A minibinder against bacterial peptidyl-tRNA hydrolase

The starting design is an 81-residue minibinder that lays its first strand alongside an exposed strand of bacterial peptidyl-tRNA hydrolase, joining the two backbones with hydrogen bonds. Its second and third strands cover a neighboring target helix, and a loop leading into the binder's own helix meets that helix's far end. Every structure and outcome here is a prediction, and none rests on a binding measurement.

Target sequence: MSSRIVKQVIVMRKDLNMRKGKMIAQGAHASIAFLTRHATIEGNTLQTSVRNPEEVQEWMTKGFTKICLSVDSEEELDRVYQQALEDGLNATLITDSGLTEFGGVPTKTCCAIGPNLNTDIDKITKDLKLL

Starting binder sequence: DNRKILRIEYIPLPDGETAALVFTIFDMDGNLLKRTTYLLHKSGRLLVRVYDENGKLVSESEGTEEEHTSPAVVAAFAKLR

This is the structural model for those sequences.
């Protein structure tokens, strides 16, 4: 418990019954968004803004842990996402356009929480099931 | 807002055998908060140096490629080779 351990959690809506490939693509989108949303790239330099950049640096240079969890409703997804924002964590909510699935209706499919300290993320996700 | 600026740079050195992978953290006003330099040798050895907000070296440690298996360091070693 003395070591700093960081992770990113992807919270996926299992109730949508997305095909495996769709879930992978949505999760990949969620995972990278914290890094790319505010990024500029010039030459050999990437610059961005993030919350808790030392935790981000540790995740990027050691371990790189990702955990996939599930929820069964939009309400549950929104709750964990909003709690992560309120707690000052990195978080990204993914809304699929719905054009290839969901009948053209924009649909919240997943979110990513982190990268951040395991202990901060666990407070939010401790009761969620593995995907 | 607890956001900070994170800058990541890859700097090959003239010897062709060494590169620096540099993480620099600034506040949103652009003031230096911390810098971490991973000096990578193509043999798989590395040196990690940490600098404080005044640019003063406050930590130095040795490591190996096998101990740093995440994508940033792995990509930097691959690019060096």
């Amino acid at each position: 418990m003395s070591s700093r351990i960081v992770k990113q959690v992807i919270v996926m809506r299992k109730d949508l019954n997305m095909r495996k490939g769709k879930m992978i693509a949505q999760g990949a989108h969620a995972s990278i968004a914290f890094l790319t949303r505010h990024a500029t790239i010039e030459g050999n330099t990437l610059q961005t803004s993030v919350r808790n950049p030392e935790e981000v640096q540790e995740w990027m240079t050691k371990g790189f842990t990702k955990i996939c969890l599930s929820v069964d409703s939009e309400e549950e997804l929104d709750r964990v996402y909003q709690q992560a924002l309120e707690d000052g964590l990195n978080a990204t909510l993914i809304t699929d356009s719905g054009l290839t699935e969901f009948g053209g209706v924009p649909t919240k499919t997943c979110c990513a929480i982190g990268p951040n300290l395991n202990t901060d993320i666990d407070k939010i996700t401790k009761d969620l099931k593995l995907l | 807002d607890n956001r900070k600026i994170l800058r990541i740079e890859y700097i090959p050195l003239p010897d062709g055998e060494t590169a620096a992978l540099v993480f620099t953290i600034f506040d949103m006003d652009g003031n230096l908060l911390k810098r971490t330099t991973y000096l990578l040798h193509k043999s798989g050895r590395l040196l990690v140096r940490v600098y404080d907000e005044n640019g003063k070296l406050v930590s130095e440690s040795e490591g190996t490629e096998e101990e740093h298996t995440s994508p940033a360091v792995v990509a930097a070693f691959a690019k060096l080779r």

The paired strands run from binder Lys4 to Tyr10 and from target Asn44 to Val50, and the covered target helix spans Pro53 to Lys62. Each step makes one swap in the binder and is compared with the parent sequence, meaning the best design up to that point.

The first step is Lys4Tyr. Binder Lys4 pairs its backbone with target Val50 and rests against Pro53. The variant performs on a par with the starting design in silico and is not kept. Tyrosine makes both of the same contacts, which suggests that this position depends more on its backbone than on a particular side chain.

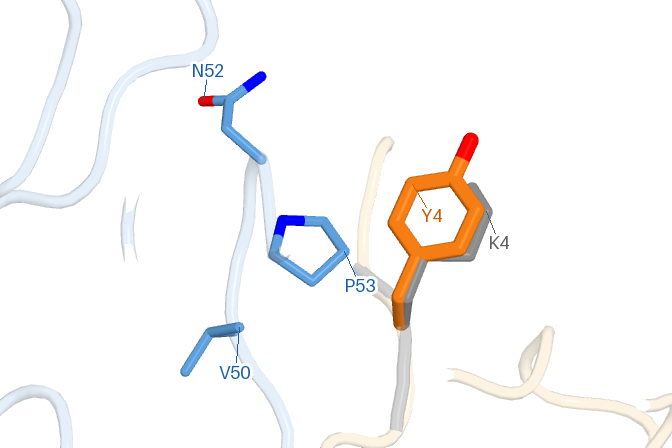
Close-up of Lys4Tyr near target Val50, Asn52 and Pro53, with the old side chain in gray, the new one in orange and target residues in blue. The close-ups each come from a single predicted structure, whose polar contacts are dashed; the description keeps to bonds found in a majority of the models.

His68Tyr changes a loop residue that leans on target Lys62. This variant outperforms the parent sequence in silico and takes its place. Tyr68 reaches target Thr61 as well as Lys62, and the larger ring probably covers more of the helix end. Nearby, binder Phe23 and Ser70 come into contact with target Met60, and Ser70 rearranges its hydrogen bonds, so the benefit may be spread over the whole patch.

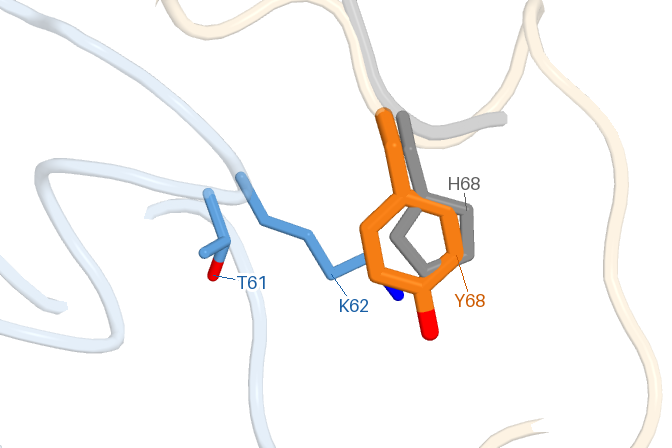
Close-up of His68Tyr with target Thr61 and Lys62.

Lys34Leu falls on the third strand, where the lysine lies against target Glu54 and forms a salt bridge with it. The result is expected to be a weaker binder, so Lys34 stays. Leucine still touches Glu54 but has no charge to offer it, and the missing salt bridge is the likely cost.

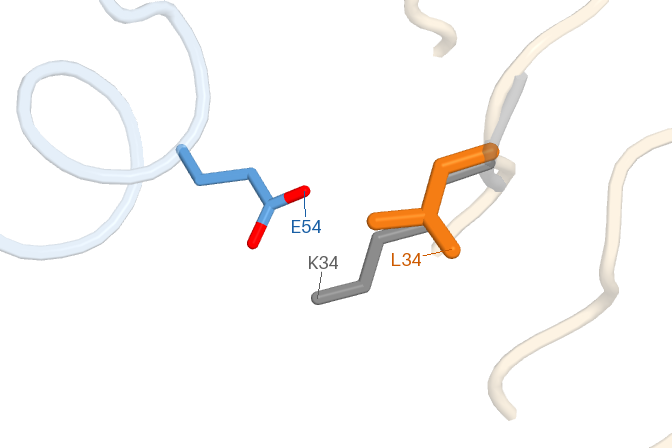
Close-up of Lys34Leu with target Glu54.

Arg3Leu replaces a loop arginine that hydrogen bonds to the backbone of target Ser49 while sitting near two like charges, target Arg37 and Arg51. Predicted binding is essentially unchanged, and the parent sequence stands. Leu3 nestles against target Ser49, Val50 and Arg51. Less repulsion and more nonpolar contact may simply offset the lost hydrogen bond.

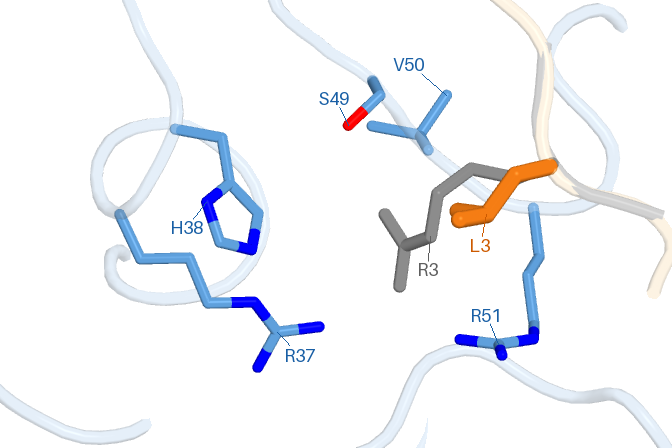
Close-up of Arg3Leu with target Arg37, Ser49, Val50 and Arg51.

Glu9Pro alters a first-strand residue that touches target Thr45. In silico it comes out level with the parent sequence and is set aside. Proline keeps the Thr45 contact, although binder Tyr10 loses a hydrogen bond to target Asn44 and Ile8 loses touch with Met60, while binder Glu66 finds target Ser3. Proline often disrupts a strand, and its position near the end of the pairing may be why it is tolerated.

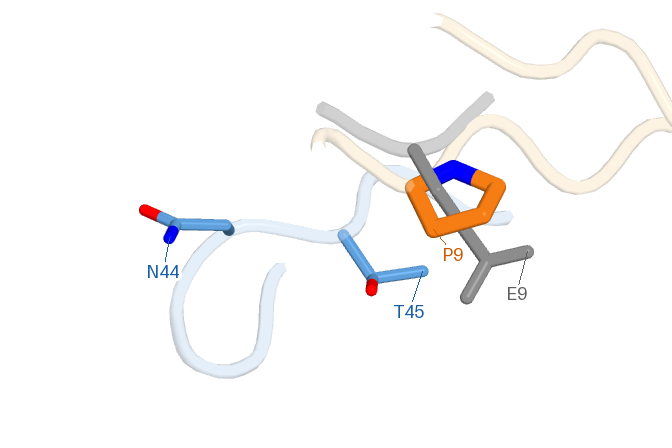
Close-up of Glu9Pro with target Asn44 and Thr45.

Glu9Lys reverses the charge of that same glutamate beside target Thr45. The variant neither outperforms nor underperforms in silico, and Glu9 remains. Lysine touches Thr45 too, so charge seems to matter little here. Farther off, binder Glu66 and Glu67 meet target Lys62 as Tyr68 loses its contacts, an exchange with no evident net effect.

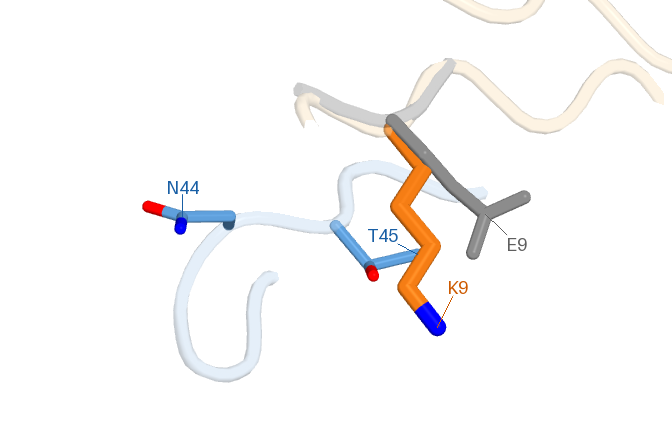
Close-up of Glu9Lys with target Asn44 and Thr45.

Tyr38Asn shortens a third-strand residue that, in the current parent sequence, hydrogen bonds to target Gln57 and lies over Thr61. It underperforms in silico and is dropped. Asn38 makes no lasting contact with the target. Although asparagine can form hydrogen bonds, it is probably too short to reach the helix, and it lacks the ring that covered Thr61.

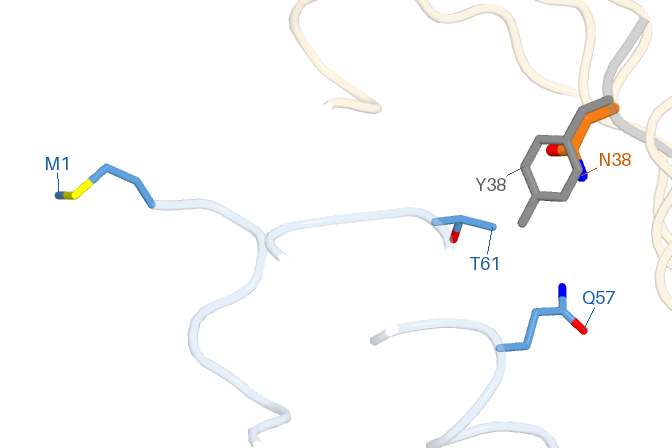
Close-up of Tyr38Asn with target Met1, Gln57 and Thr61.

Phe23Leu concerns the second strand, where the phenylalanine ring spans target Gln57, Met60 and Thr61. A weaker binder is expected, and the parent sequence keeps Phe23. Leucine reaches only Gln57, and binder Leu6 and Tyr68 also lose contact with target Val50 and Thr61, respectively. Being hydrophobic is apparently not enough, since the smaller side chain leaves part of the helix face uncovered.

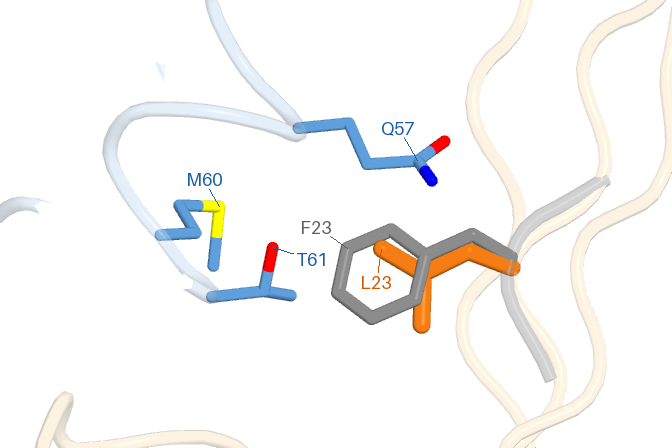
Close-up of Phe23Leu with target Gln57, Met60 and Thr61.

In Leu6Ser, the outgoing leucine pairs its backbone with target Thr48 and sets its side chain against Val50. The variant underperforms the parent sequence in silico and is not carried forward. Serine preserves the backbone pairing but no longer touches Val50. This points to a need for a nonpolar side chain filling the space between the target's strand and helix.

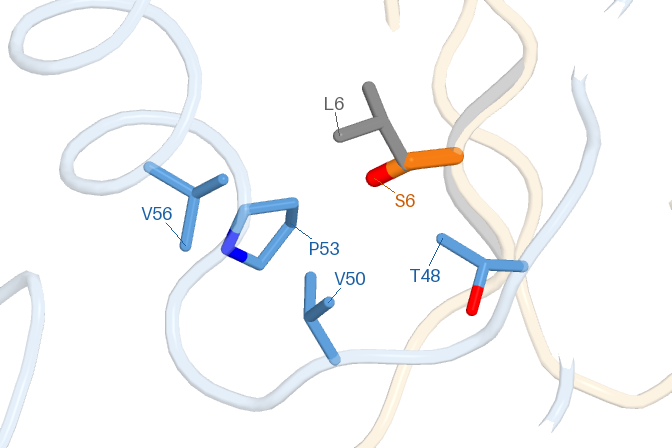
Close-up of Leu6Ser with target Thr48, Val50, Pro53 and Val56.

Pro12Asp changes a residue that only grazes target Asn44. The prediction hardly moves, so the proline is retained. Asp12 has no persistent target contact, and binder Tyr10 gives up one hydrogen bond to Asn44. This edge of the interface appears to contribute little.

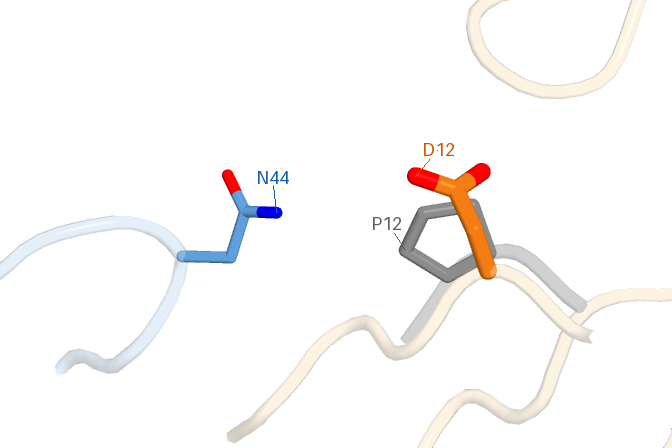
Close-up of Pro12Asp with target Asn44.

Arg3His returns to the arginine that bonds to the target Ser49 backbone close to Arg37 and Arg51. It is expected to bind about as well as the parent sequence, which stays in place. Histidine lies against target Val50 and Arg51 without the hydrogen bond. As with leucine, relief from the like charges may balance what is lost.

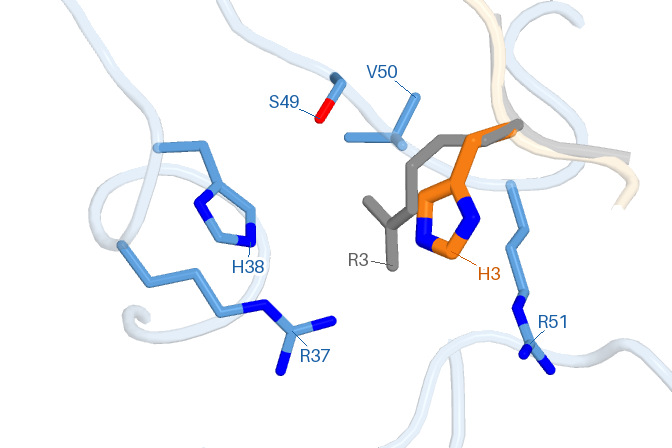
Close-up of Arg3His with target Arg37, Ser49, Val50 and Arg51.

Leu6Arg puts a long, charged side chain in place of the leucine that pairs with target Thr48 and touches Val50. It underperforms in silico by a wide margin and is discarded. The binder is modelled in a different pose, in which Arg6 has no stable contact with the target. Serine merely left this nonpolar site unfilled, whereas arginine probably cannot be buried there without upsetting the strand pairing.

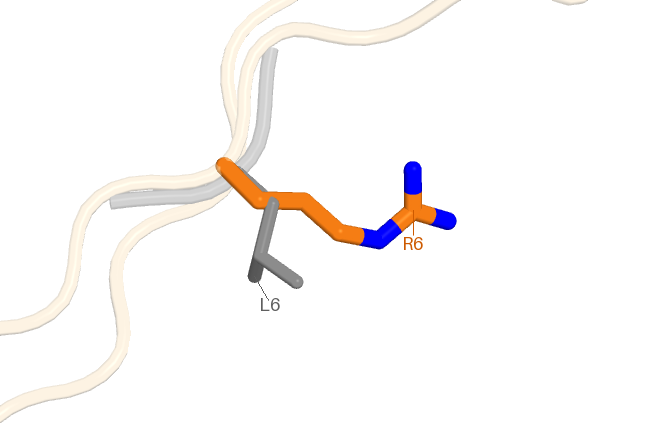
Close-up of Leu6Arg, with the parent binder superimposed on the variant and no target residues drawn.

Ala72Pro sits near the start of the binder's helix, where the alanine touches target Met60 and shares a backbone hydrogen bond with it. The two sequences are about even in silico, and Ala72 is kept. Proline has no amide hydrogen and loses that bond, but its ring contacts both target Met60 and Phe64. The added contact may compensate, and proline generally fits well in the first turn of a helix.

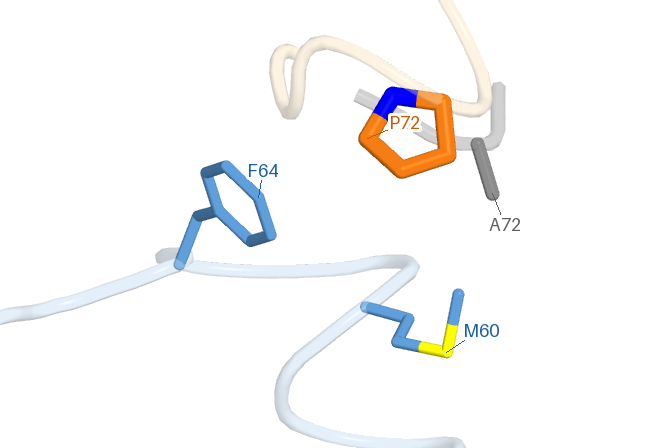
Close-up of Ala72Pro with target Met60 and Phe64.

Asn2His replaces a loop residue that touches target Arg51 and hydrogen bonds to the backbone of Gly88. No real change in binding is predicted, and the swap is not adopted. Histidine holds on to Arg51 alone, suggesting that the bond to Gly88 is dispensable.

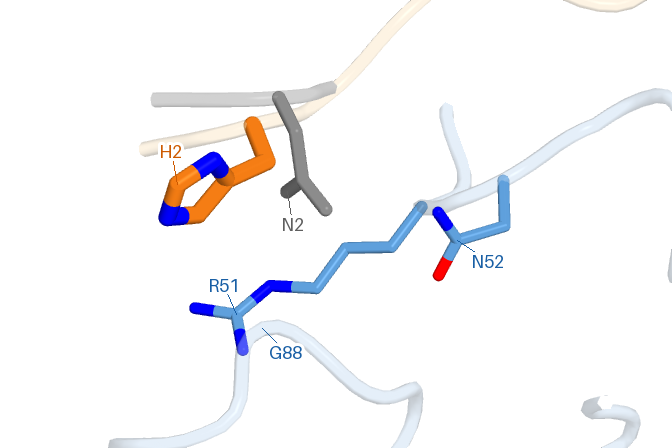
Close-up of Asn2His with target Arg51, Asn52 and Gly88.

Ser70Gly removes a loop side chain at the end of the target helix. The serine hydrogen bonds to the backbones of target Trp59, Lys62, Gly63 and Phe64, and touches Met60, Thr61, Lys62 and Phe64. The variant is expected to be a stronger binder and becomes the parent sequence, carrying Tyr68 with it. Gly70 makes backbone-to-backbone hydrogen bonds with target Thr61 and Lys62, and binder Thr69 adds another with Thr61. Binder Pro71 also gains contact with target Met60, and Leu6 with Pro53. Glycine's small size and flexibility probably let the loop settle directly onto the target backbone. The serine's partners had shifted from one variant to another, so its bonds may have been less secure than they looked.

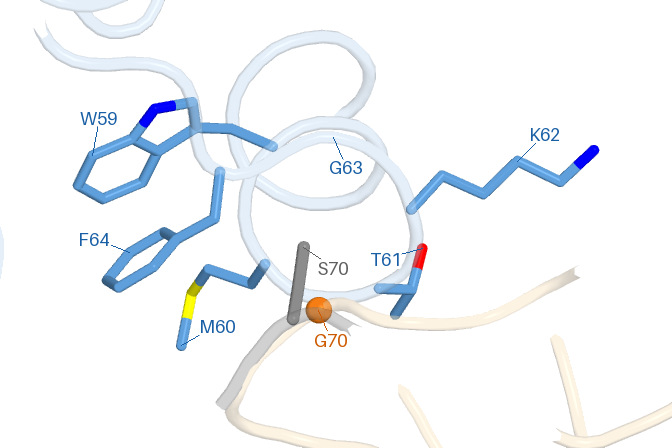
Close-up of Ser70Gly with target Trp59, Met60, Thr61, Lys62, Gly63 and Phe64.

Glu9Ser trims the glutamate that rests against target Thr45. It matches the new parent sequence in silico and is left aside. Serine forms a hydrogen bond to Thr45, which seems to be worth about as much as the contact it replaces.

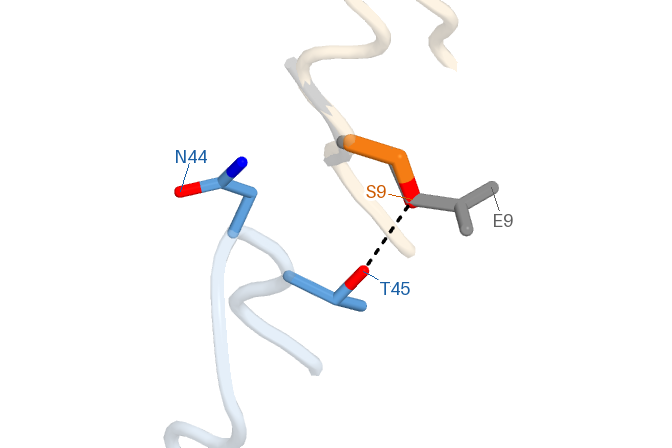
Close-up of Glu9Ser with target Asn44 and Thr45.

Arg3Leu is now tried with Gly70 present, the arginine still bonding to the target Ser49 backbone and lying near Arg51. Once again the expected binding is much the same, and Arg3 stays. Leucine touches target Ser49 and Val50, consistent with the same even trade as before.

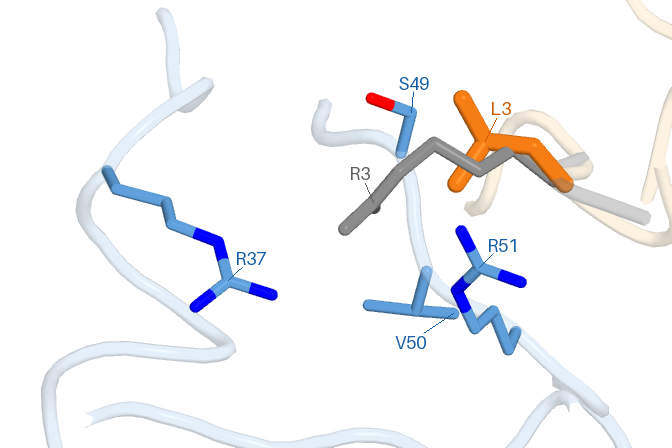
Close-up of Arg3Leu with target Arg37, Ser49, Val50 and Arg51.

Ile5Gln makes a first-strand residue polar where it lies against target Gln47. The variant holds level in silico and does not replace the parent sequence. Gln5 hydrogen bonds to Gln47, while binder Leu6 loses contact with target Val56. Neighboring side chains on a strand point opposite ways, so position 5 presumably faces away from the nonpolar site and can accept either chemistry.

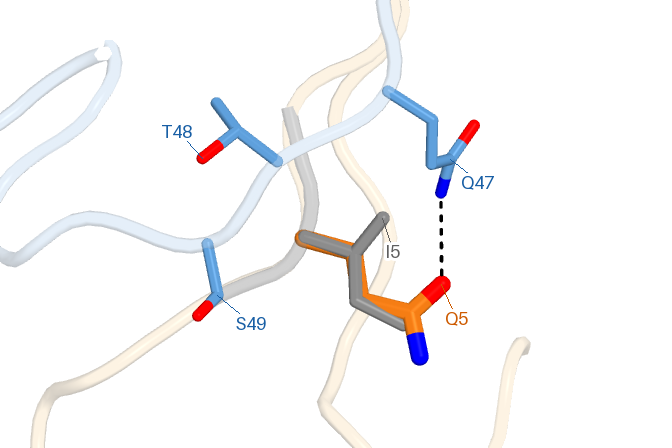
Close-up of Ile5Gln with target Gln47, Thr48 and Ser49.

Glu9Asn offers a neutral amide in place of the glutamate touching target Thr45. Predicted binding stays about where it was, and the parent sequence is unchanged. Asparagine hydrogen bonds to Thr45, and binder Tyr68 slips off target Thr61. Like the other swaps here, it suggests that position 9 has little side-chain preference.

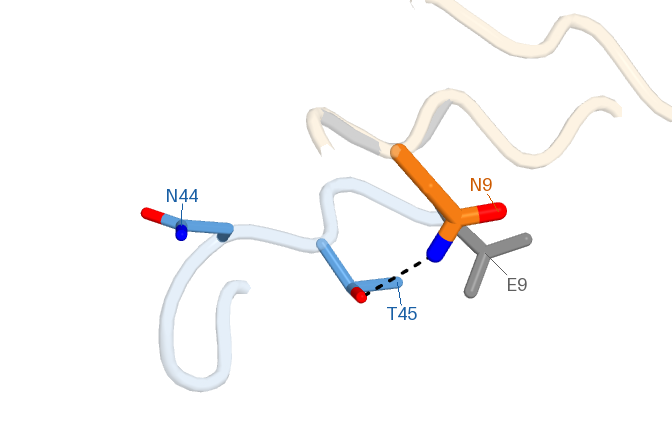
Close-up of Glu9Asn with target Asn44 and Thr45.

The best design overall is His68Tyr/Ser70Gly. It is expected to be a much stronger binder than the starting design, and its interface is predicted with confidence.

Final binder sequence: DNRKILRIEYIPLPDGETAALVFTIFDMDGNLLKRTTYLLHKSGRLLVRVYDENGKLVSESEGTEEEYTGPAVVAAFAKLR

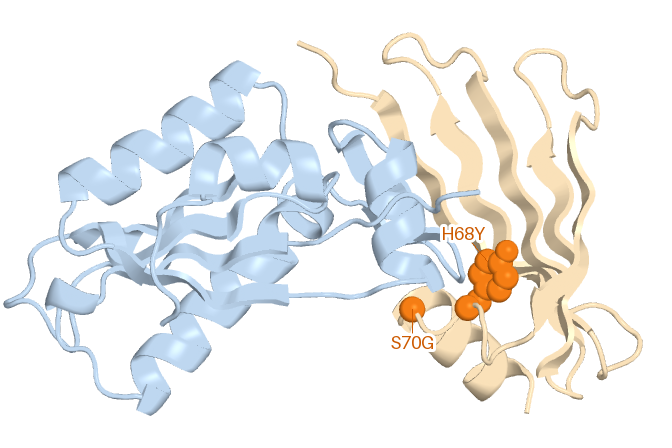
The whole final complex, with the target in pale blue, the binder in pale orange and the changed positions, 68 and 70, as orange spheres.

For this target, the predictions favor a binder that pairs its backbone with target Asn44 to Val50 and covers the adjacent helix. Binder position 6 wants a nonpolar side chain such as leucine against target Val50, Pro53 and Val56. Along the helix, the models prefer a positive charge at binder 34 opposite target Glu54, phenylalanine at 23 over Gln57 and Thr61, and tyrosine at 38 to bond with Gln57 and cover Thr61. At the helix end they favor tyrosine at binder 68 and glycine at 70, with the loop backbone bonding directly to target Thr61 and Lys62. Binder positions 2, 3, 4, 5, 9, 12 and 72 tolerate the swaps tried but gain nothing from them. The changes to avoid are smaller side chains at 23 or 38, loss of the charge at 34, and a polar residue at 6, above all a bulky charged one.